Student: The target is a metal-dependent transcriptional regulator from Oscillospiraceae: MSAPMSTARLRYLLTIYQLGQGGPVRSVQIADRLDVTRASVNRMLAVLTREQVVQKEHYGRVQLTAQGLELASRCWRQYSDLCQVLESRLDLPAEQLSSQAIAVVADLGPDGVQGILDSVGRPA

The starting nanobody is: QVQLVESGGGLVRTGGSLRLSCAASGSSLSFLITKWYRQAPGLQREWIATIYSNRDTRYASSVEGRFTGSRENEETVYLYLNNLEPEDTAVYYCEVLLFLKSRSYWGQGTQVTVSS

Predicted starting complex, target first:
Amino acid sequence: MSAPMSTARLRYLLTIYQLGQGGPVRSVQIADRLDVTRASVNRMLAVLTREQVVQKEHYGRVQLTAQGLELASRCWRQYSDLCQVLESRLDLPAEQLSSQAIAVVADLGPDGVQGILDSVGRPA
Amino acid sequence: QVQLVESGGGLVRTGGSLRLSCAASGSSLSFLITKWYRQAPGLQREWIATIYSNRDTRYASSVEGRFTGSRENEETVYLYLNNLEPEDTAVYYCEVLLFLKSRSYWGQGTQVTVSS
């Protein structure tokens, strides 16, 4: 599995995944969803393209590559599962759930996160 | 701008059923965690159900076995209220943690009234 990614890259990856459901997404949709400038989106898309996680399409659209889609779907499930664990077991407030889950997924990577999820089990 | 709308409330006889919905308007953001609460006049707001994105659910003991939460799609959750009793009369609210947001969002509430 590749090295840990930044929380910013993870947020973009998951946003593209959610917006497109595997299909093309316009950069303006990403900017609106993340509340960032189009310049910031373009810079991150260049990074993700260099990493072969996304690919450019026509008319300002981007799409996850097969590799990007596999990574995004795994990270999405792990992010969602971590939010559930944090909510049900640690009673964390909403403003911490998402940011904490993103940080854990970004820092540990998918294999490390899966190890944590396997060890804590399912919420009752 | 994200707006949550609860709907499906109304007047029903004891023993009746209702289906409440919680849906986002003008947004395609996924519901990660949806919580249902109710507040009867003069009482504190009471948590009654949580629905997770993987479709797992949790219920307060006061409603377990009678209420069922389900995720319709990424942006809609239902709460089925069965075997309703007058004590279930309340305004029902949903609170949603949306994907990648650092806060939750609340709807305006939907009134459920159970008559004898």

How does it sit?

Tutor: Across the target's helices. Numbering each chain sequentially, binder Leu32 (CDR1) and Phe99 (CDR3) pack against target Trp76 and Tyr79. Binder Lys35 (CDR1) and Arg58 (CDR2) form salt bridges with target Glu87, while CDR2 also hydrogen-bonds to target Gln84. All structures and outcomes here are computed, not measured.

Student: What about leucine 29 to phenylalanine, isoleucine 33 to leucine and leucine 97 to lysine?

Tutor: A predicted loss, so the start remains our reference. Binder Leu33 withdraws from target Cys83 and Glu87, and Lys97 leaves target Leu97 to hydrogen-bond with the Ala94 backbone. Phe29 keeps the contact with target Arg33. Poorer hydrophobic packing may be responsible.

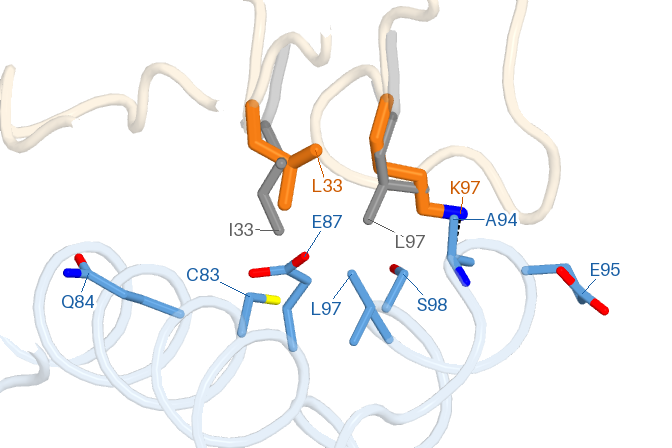
Isoleucine 33 to leucine and leucine 97 to lysine (old gray, new orange) near target Glu87 and Ala94 (blue). Here and below, any dashes link polar atoms that lie close in one sampled model; the text goes by what most predictions agree on, which may be fewer bonds.

Student: Leucine 29 to valine and leucine 100 to valine?

Tutor: Predicted binding is about unchanged, and the reference stays. The shorter side chains lose packing on target Arg33, Thr15 and Ile102, while position 100's backbone bonding moves from target Arg11 and Tyr79 to Ser98, perhaps compensating.

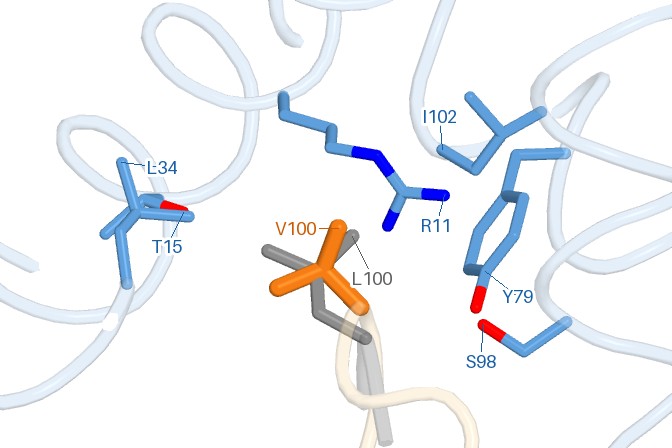
Leucine 100 to valine near target Tyr79 and Ser98.

Student: Arginine 58 to proline and leucine 100 to tyrosine?

Tutor: These are expected to hurt badly. Proline gives up the salt bridge to target Glu87, and Tyr100 loses leucine's packing and backbone bonds, only grazing the target. Either could explain it.

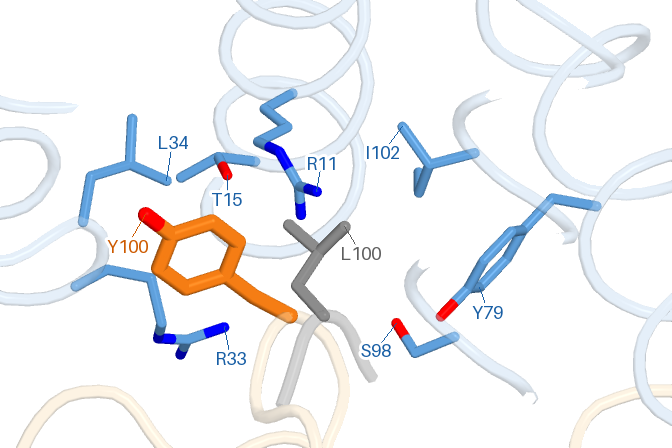
Leucine 100 to tyrosine near target Arg11, Arg33 and Leu34.

Student: Aspartate 56 to asparagine and leucine 97 to alanine?

Tutor: A predicted gain, making this variant the reference. Asn56 keeps the hydrogen bond to target Gln84, packs against it and bonds to the target's Pro123 backbone. Ala97 trades target Leu97 for Ala94. A neutral amide may suit this acidic face better, though neither change is isolated.

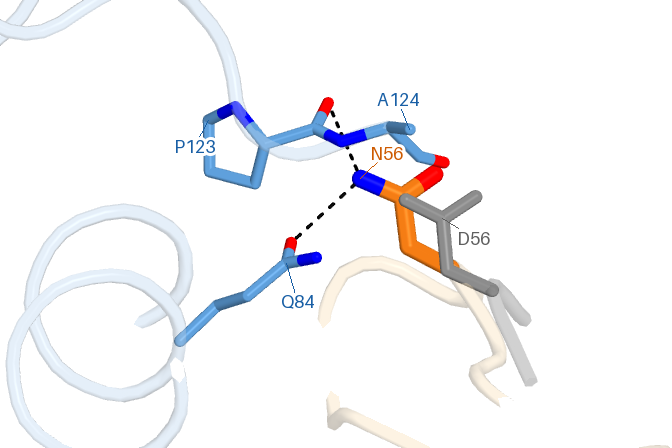
Aspartate 56 to asparagine near target Gln84 and Pro123.

Student: Phenylalanine 99 to valine and serine 102 to tyrosine?

Tutor: Level by the score, so neither is kept. Val99 retains target Trp76 but loses Leu14, Gln18 and Tyr79. Tyr102 adds packing on target Arg11, Ser98 and Ser99, possibly offsetting that.

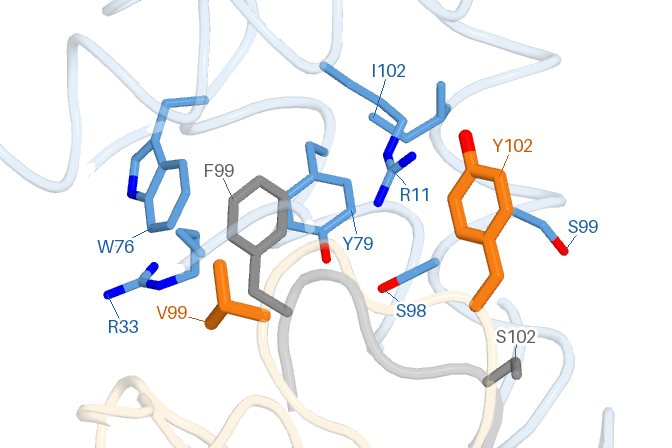
Phenylalanine 99 to valine and serine 102 to tyrosine near target Trp76 and Ser98.

Student: Isoleucine 33 to tryptophan and lysine 101 to glutamine?

Tutor: This variant is expected to be a much weaker binder. Trp33 leaves target Glu87 and Leu97 for Ala94, suggesting that its large ring fits isoleucine's place poorly. Position 101 is peripheral either way.

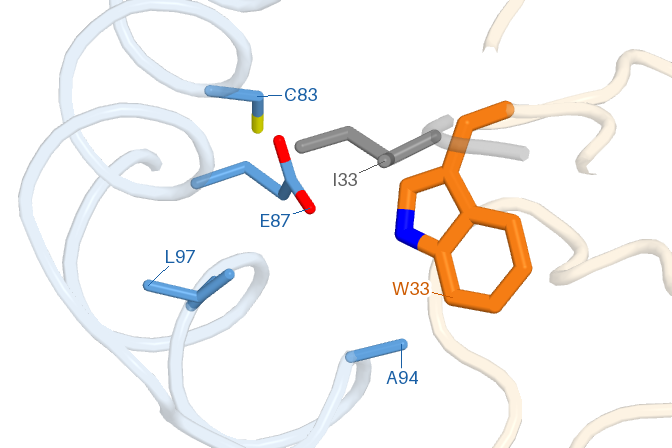
Isoleucine 33 to tryptophan near target Glu87, Ala94 and Leu97.

Student: Serine 28 to arginine and serine 104 to leucine?

Tutor: A predicted tie, leaving the reference alone. Position 28 bonds to target Arg33 through its backbone, which arginine preserves, and Leu104 lies against target Ala94 and Glu95 just as serine does.

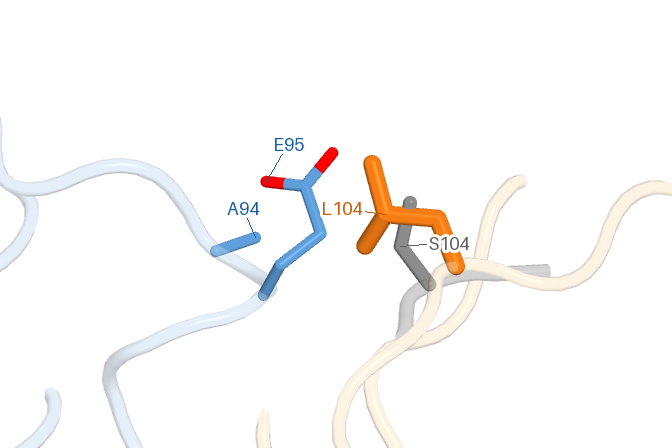
Serine 104 to leucine near target Ala94 and Glu95.

Student: Leucine 32 to methionine, isoleucine 33 to tyrosine and asparagine 54 to serine?

Tutor: Together they are predicted to weaken binding. Met32 swaps target Ser98 for Ser80 and Cys83, and Tyr33 keeps isoleucine's partners. The shorter Ser54 retains target Gln84 but loses Ser80 and the Asp81 hydrogen bond, a plausible cost.

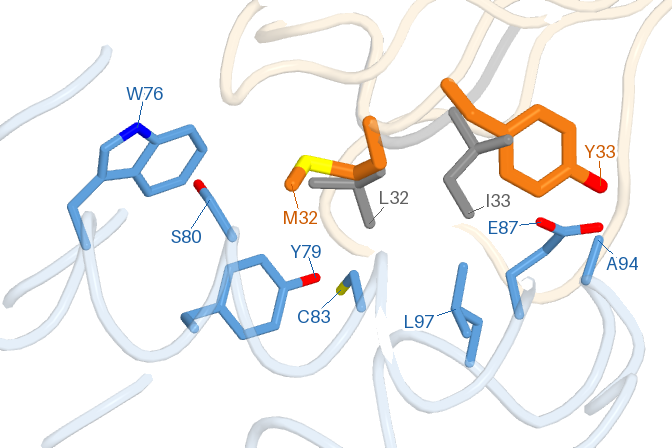
Leucine 32 to methionine and isoleucine 33 to tyrosine near target Cys83 and Glu87.

Student: Serine 28 to glycine and leucine 32 to isoleucine?

Tutor: Superior by the score, and both join the reference. Gly28 preserves the backbone bond to target Arg33. Ile32 keeps target Trp76 and Tyr79 while exchanging Ser98 for Cys83, so its branching may fit this hydrophobic patch better.

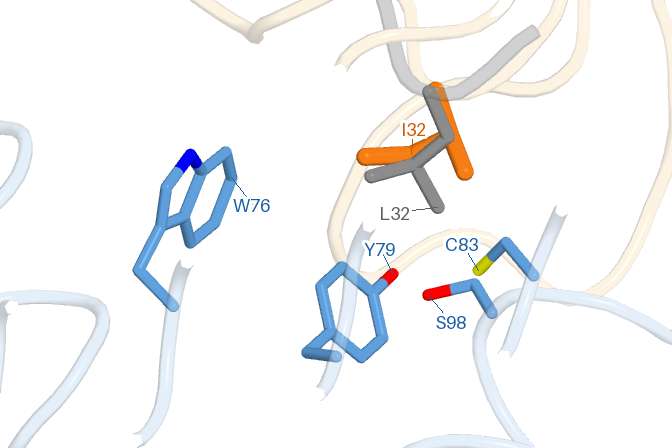
Leucine 32 to isoleucine near target Trp76, Tyr79 and Cys83.

Student: Phenylalanine 99 to leucine and serine 104 to glutamate?

Tutor: A large predicted loss. Glu104 puts a negative charge beside target Glu95, where serine packs, and probably repels it. Leu99 keeps phenylalanine's partners but offers them no aromatic ring.

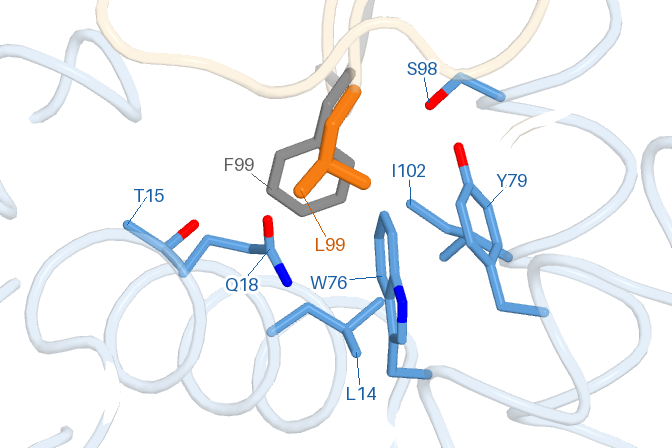
Phenylalanine 99 to leucine near target Trp76 and Tyr79.

Student: Asparagine 56 to proline, alanine 97 to leucine and phenylalanine 99 to tyrosine?

Tutor: Far inferior by the score. The nanobody shifts, breaking CDR1's hydrogen bonds to target Arg33 and Gln18. Pro56 loses target Gln84, Tyr99 leaves target Leu14 and Gln18, and binder Leu97 moves from target Ala94 to Cys83 and Leu97. The shift obscures each change's share.

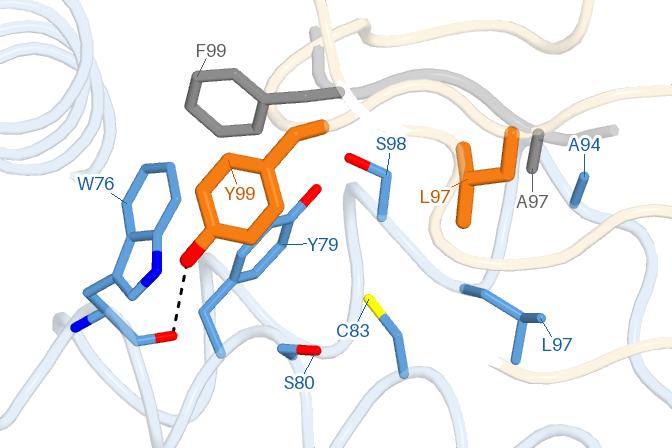
Phenylalanine 99 to tyrosine and alanine 97 to leucine near target Tyr79 and Cys83.

Student: Tyrosine 52 to phenylalanine and serine 102 to glutamine?

Tutor: The pair is expected to hurt. Phe52 still rests against target Gln84 and Glu87 but lacks the hydroxyl that bonds to the latter. That probably outweighs Gln102's packing on target Ser99.

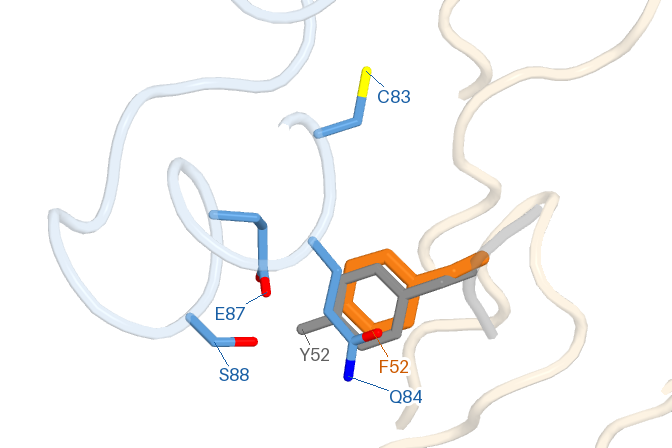
Tyrosine 52 to phenylalanine near target Gln84 and Glu87.

Student: Glycine 28 to glutamine, lysine 35 to asparagine and phenylalanine 99 to tyrosine?

Tutor: These are predicted to weaken binding greatly. The variant cannot be placed reliably, so its contacts are unknown. Removing the charge that pairs with target Glu87 may contribute, as may adding a hydroxyl at position 99.

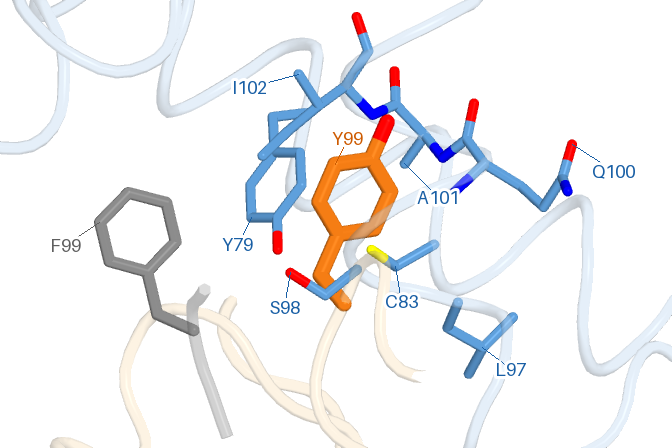
Phenylalanine 99 to tyrosine, overlaid on the reference pose, near target Tyr79 and Ser98.

Student: Asparagine 56 to arginine and glutamate 95 to arginine?

Tutor: Predicted binding hardly moves, and neither is adopted. Binder Arg95 turns a like-charge pairing with target Glu95 into a salt bridge. Arg56, however, loses the hydrogen bond to target Gln84 and approaches target Arg122, so the effects may cancel.

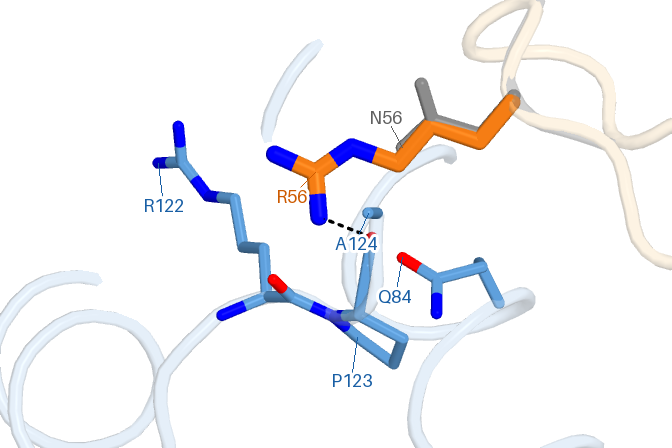
Asparagine 56 to arginine near target Gln84 and Arg122.

Student: Asparagine 56 to tryptophan and phenylalanine 99 to leucine?

Tutor: A much weaker binder is expected. Trp56 touches target Gln84 without asparagine's hydrogen bond, and Leu99 again keeps its neighbors without a ring. Either could matter.

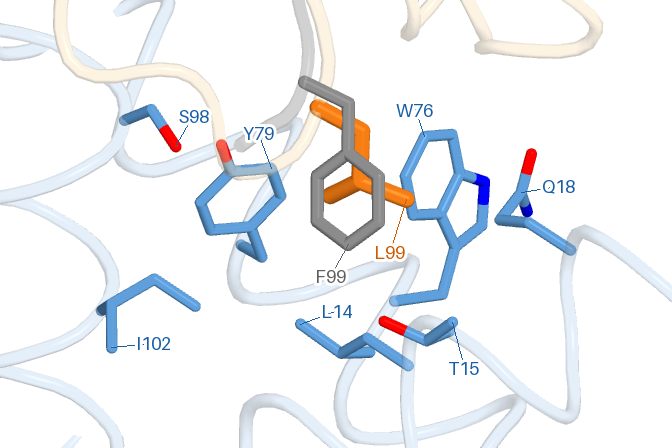
Phenylalanine 99 to leucine near target Leu14, Gln18 and Trp76.

Student: Leucine 29 to phenylalanine, alanine 97 to leucine and serine 104 to threonine?

Tutor: This variant is predicted to strengthen binding and becomes the reference. Phe29 stays on target Arg33, where a ring could favor the positive charge. Binder Leu97 trades target Ala94 for Leu97, Thr104 leaves target Glu95, and the two chains' Glu95 residues separate. Binder Phe29 and Leu97 also occur in inferior variants, so credit is uncertain.

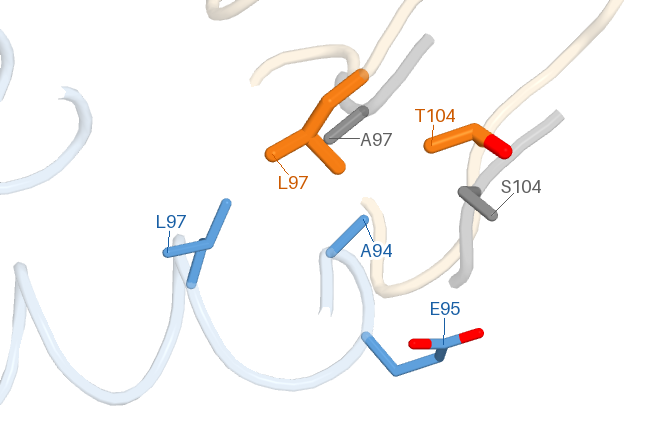
Alanine 97 to leucine and serine 104 to threonine near target Ala94, Glu95 and Leu97.

Student: Glycine 28 to methionine, serine 53 to arginine and lysine 101 to arginine?

Tutor: Inferior by the score. Met28 keeps the backbone bond, but Arg53 replaces a hydrogen bond to target Ser80 with packing, and Arg101 approaches the like-charged target Arg33. Both arginines may cost something.

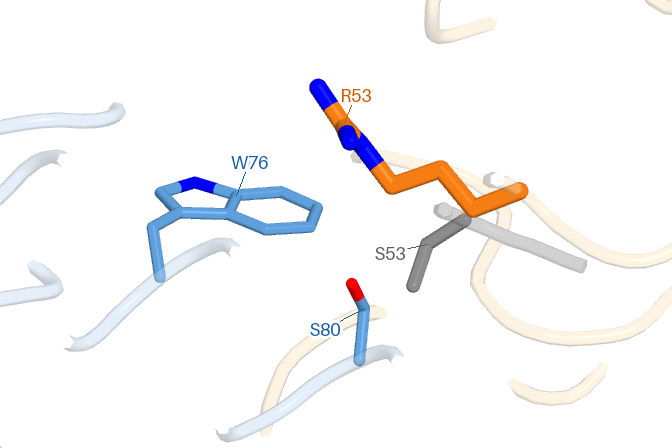
Serine 53 to arginine near target Trp76 and Ser80.

Student: Arginine 58 to serine and leucine 100 to phenylalanine?

Tutor: That brings a predicted loss. Phe100 adds packing on target Arg11 and Thr15, apparently too little to replace Arg58's salt bridge with target Glu87.

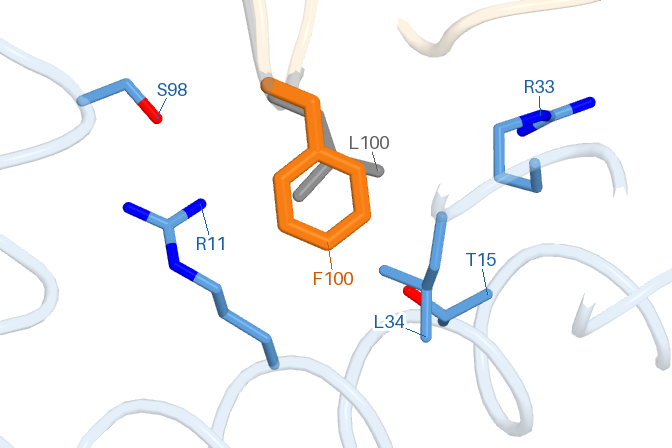
Leucine 100 to phenylalanine near target Arg11, Thr15 and Leu34.

Student: Tyrosine 52 to aspartate and asparagine 56 to aspartate?

Tutor: They are expected to hurt severely. Asp52 loses target Glu87, and Asp56 loses target Gln84. The acidic helix probably repels the added negative charges.

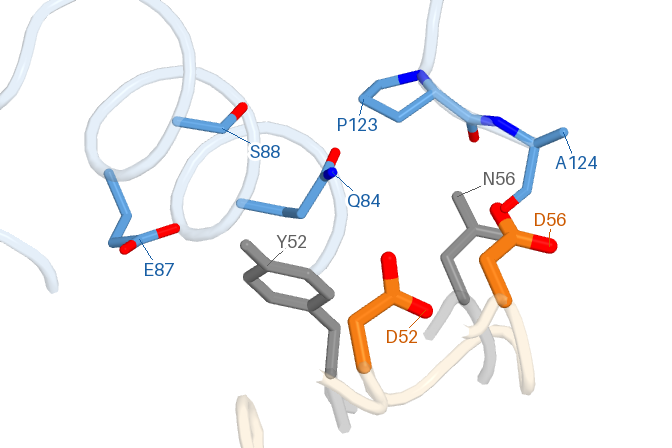
Tyrosine 52 to aspartate and asparagine 56 to aspartate near target Gln84 and Glu87.

Student: Which design is best overall?

Tutor: The one carrying Gly28, Phe29, Ile32, Asn56 and Thr104, with Leu97 restored. It has a confidently modelled interface and is expected to be a far stronger binder than the start: QVQLVESGGGLVRTGGSLRLSCAASGSGFSFIITKWYRQAPGLQREWIATIYSNRNTRYASSVEGRFTGSRENEETVYLYLNNLEPEDTAVYYCEVLLFLKSRTYWGQGTQVTVSS

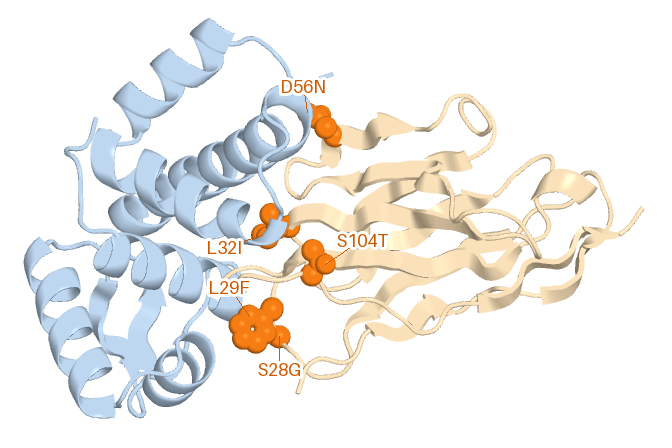
The final complex, target pale blue and binder pale orange, with side chains differing from the start as orange spheres.

Student: What does this target want from a binder?

Tutor: The predictions favor hydrophobic cover for target Trp76 and Tyr79, supplied by binder Ile32 and Phe99, with Phe29 and Leu100 against target Arg33. Around target Glu87, they favor the binder's positive Lys35 and Arg58, Tyr52's hydroxyl and Ile33's compact branch. Neutral hydrogen-bonding side chains at binder positions 53, 54 and 56 suit target Ser80, Asp81 and Gln84.

Because the changes come in groups, these preferences are inferences. They argue against acidic side chains at binder positions 52, 56 and 104, rings at 33, leucine or tyrosine at 99, and removing the partners of target Glu87.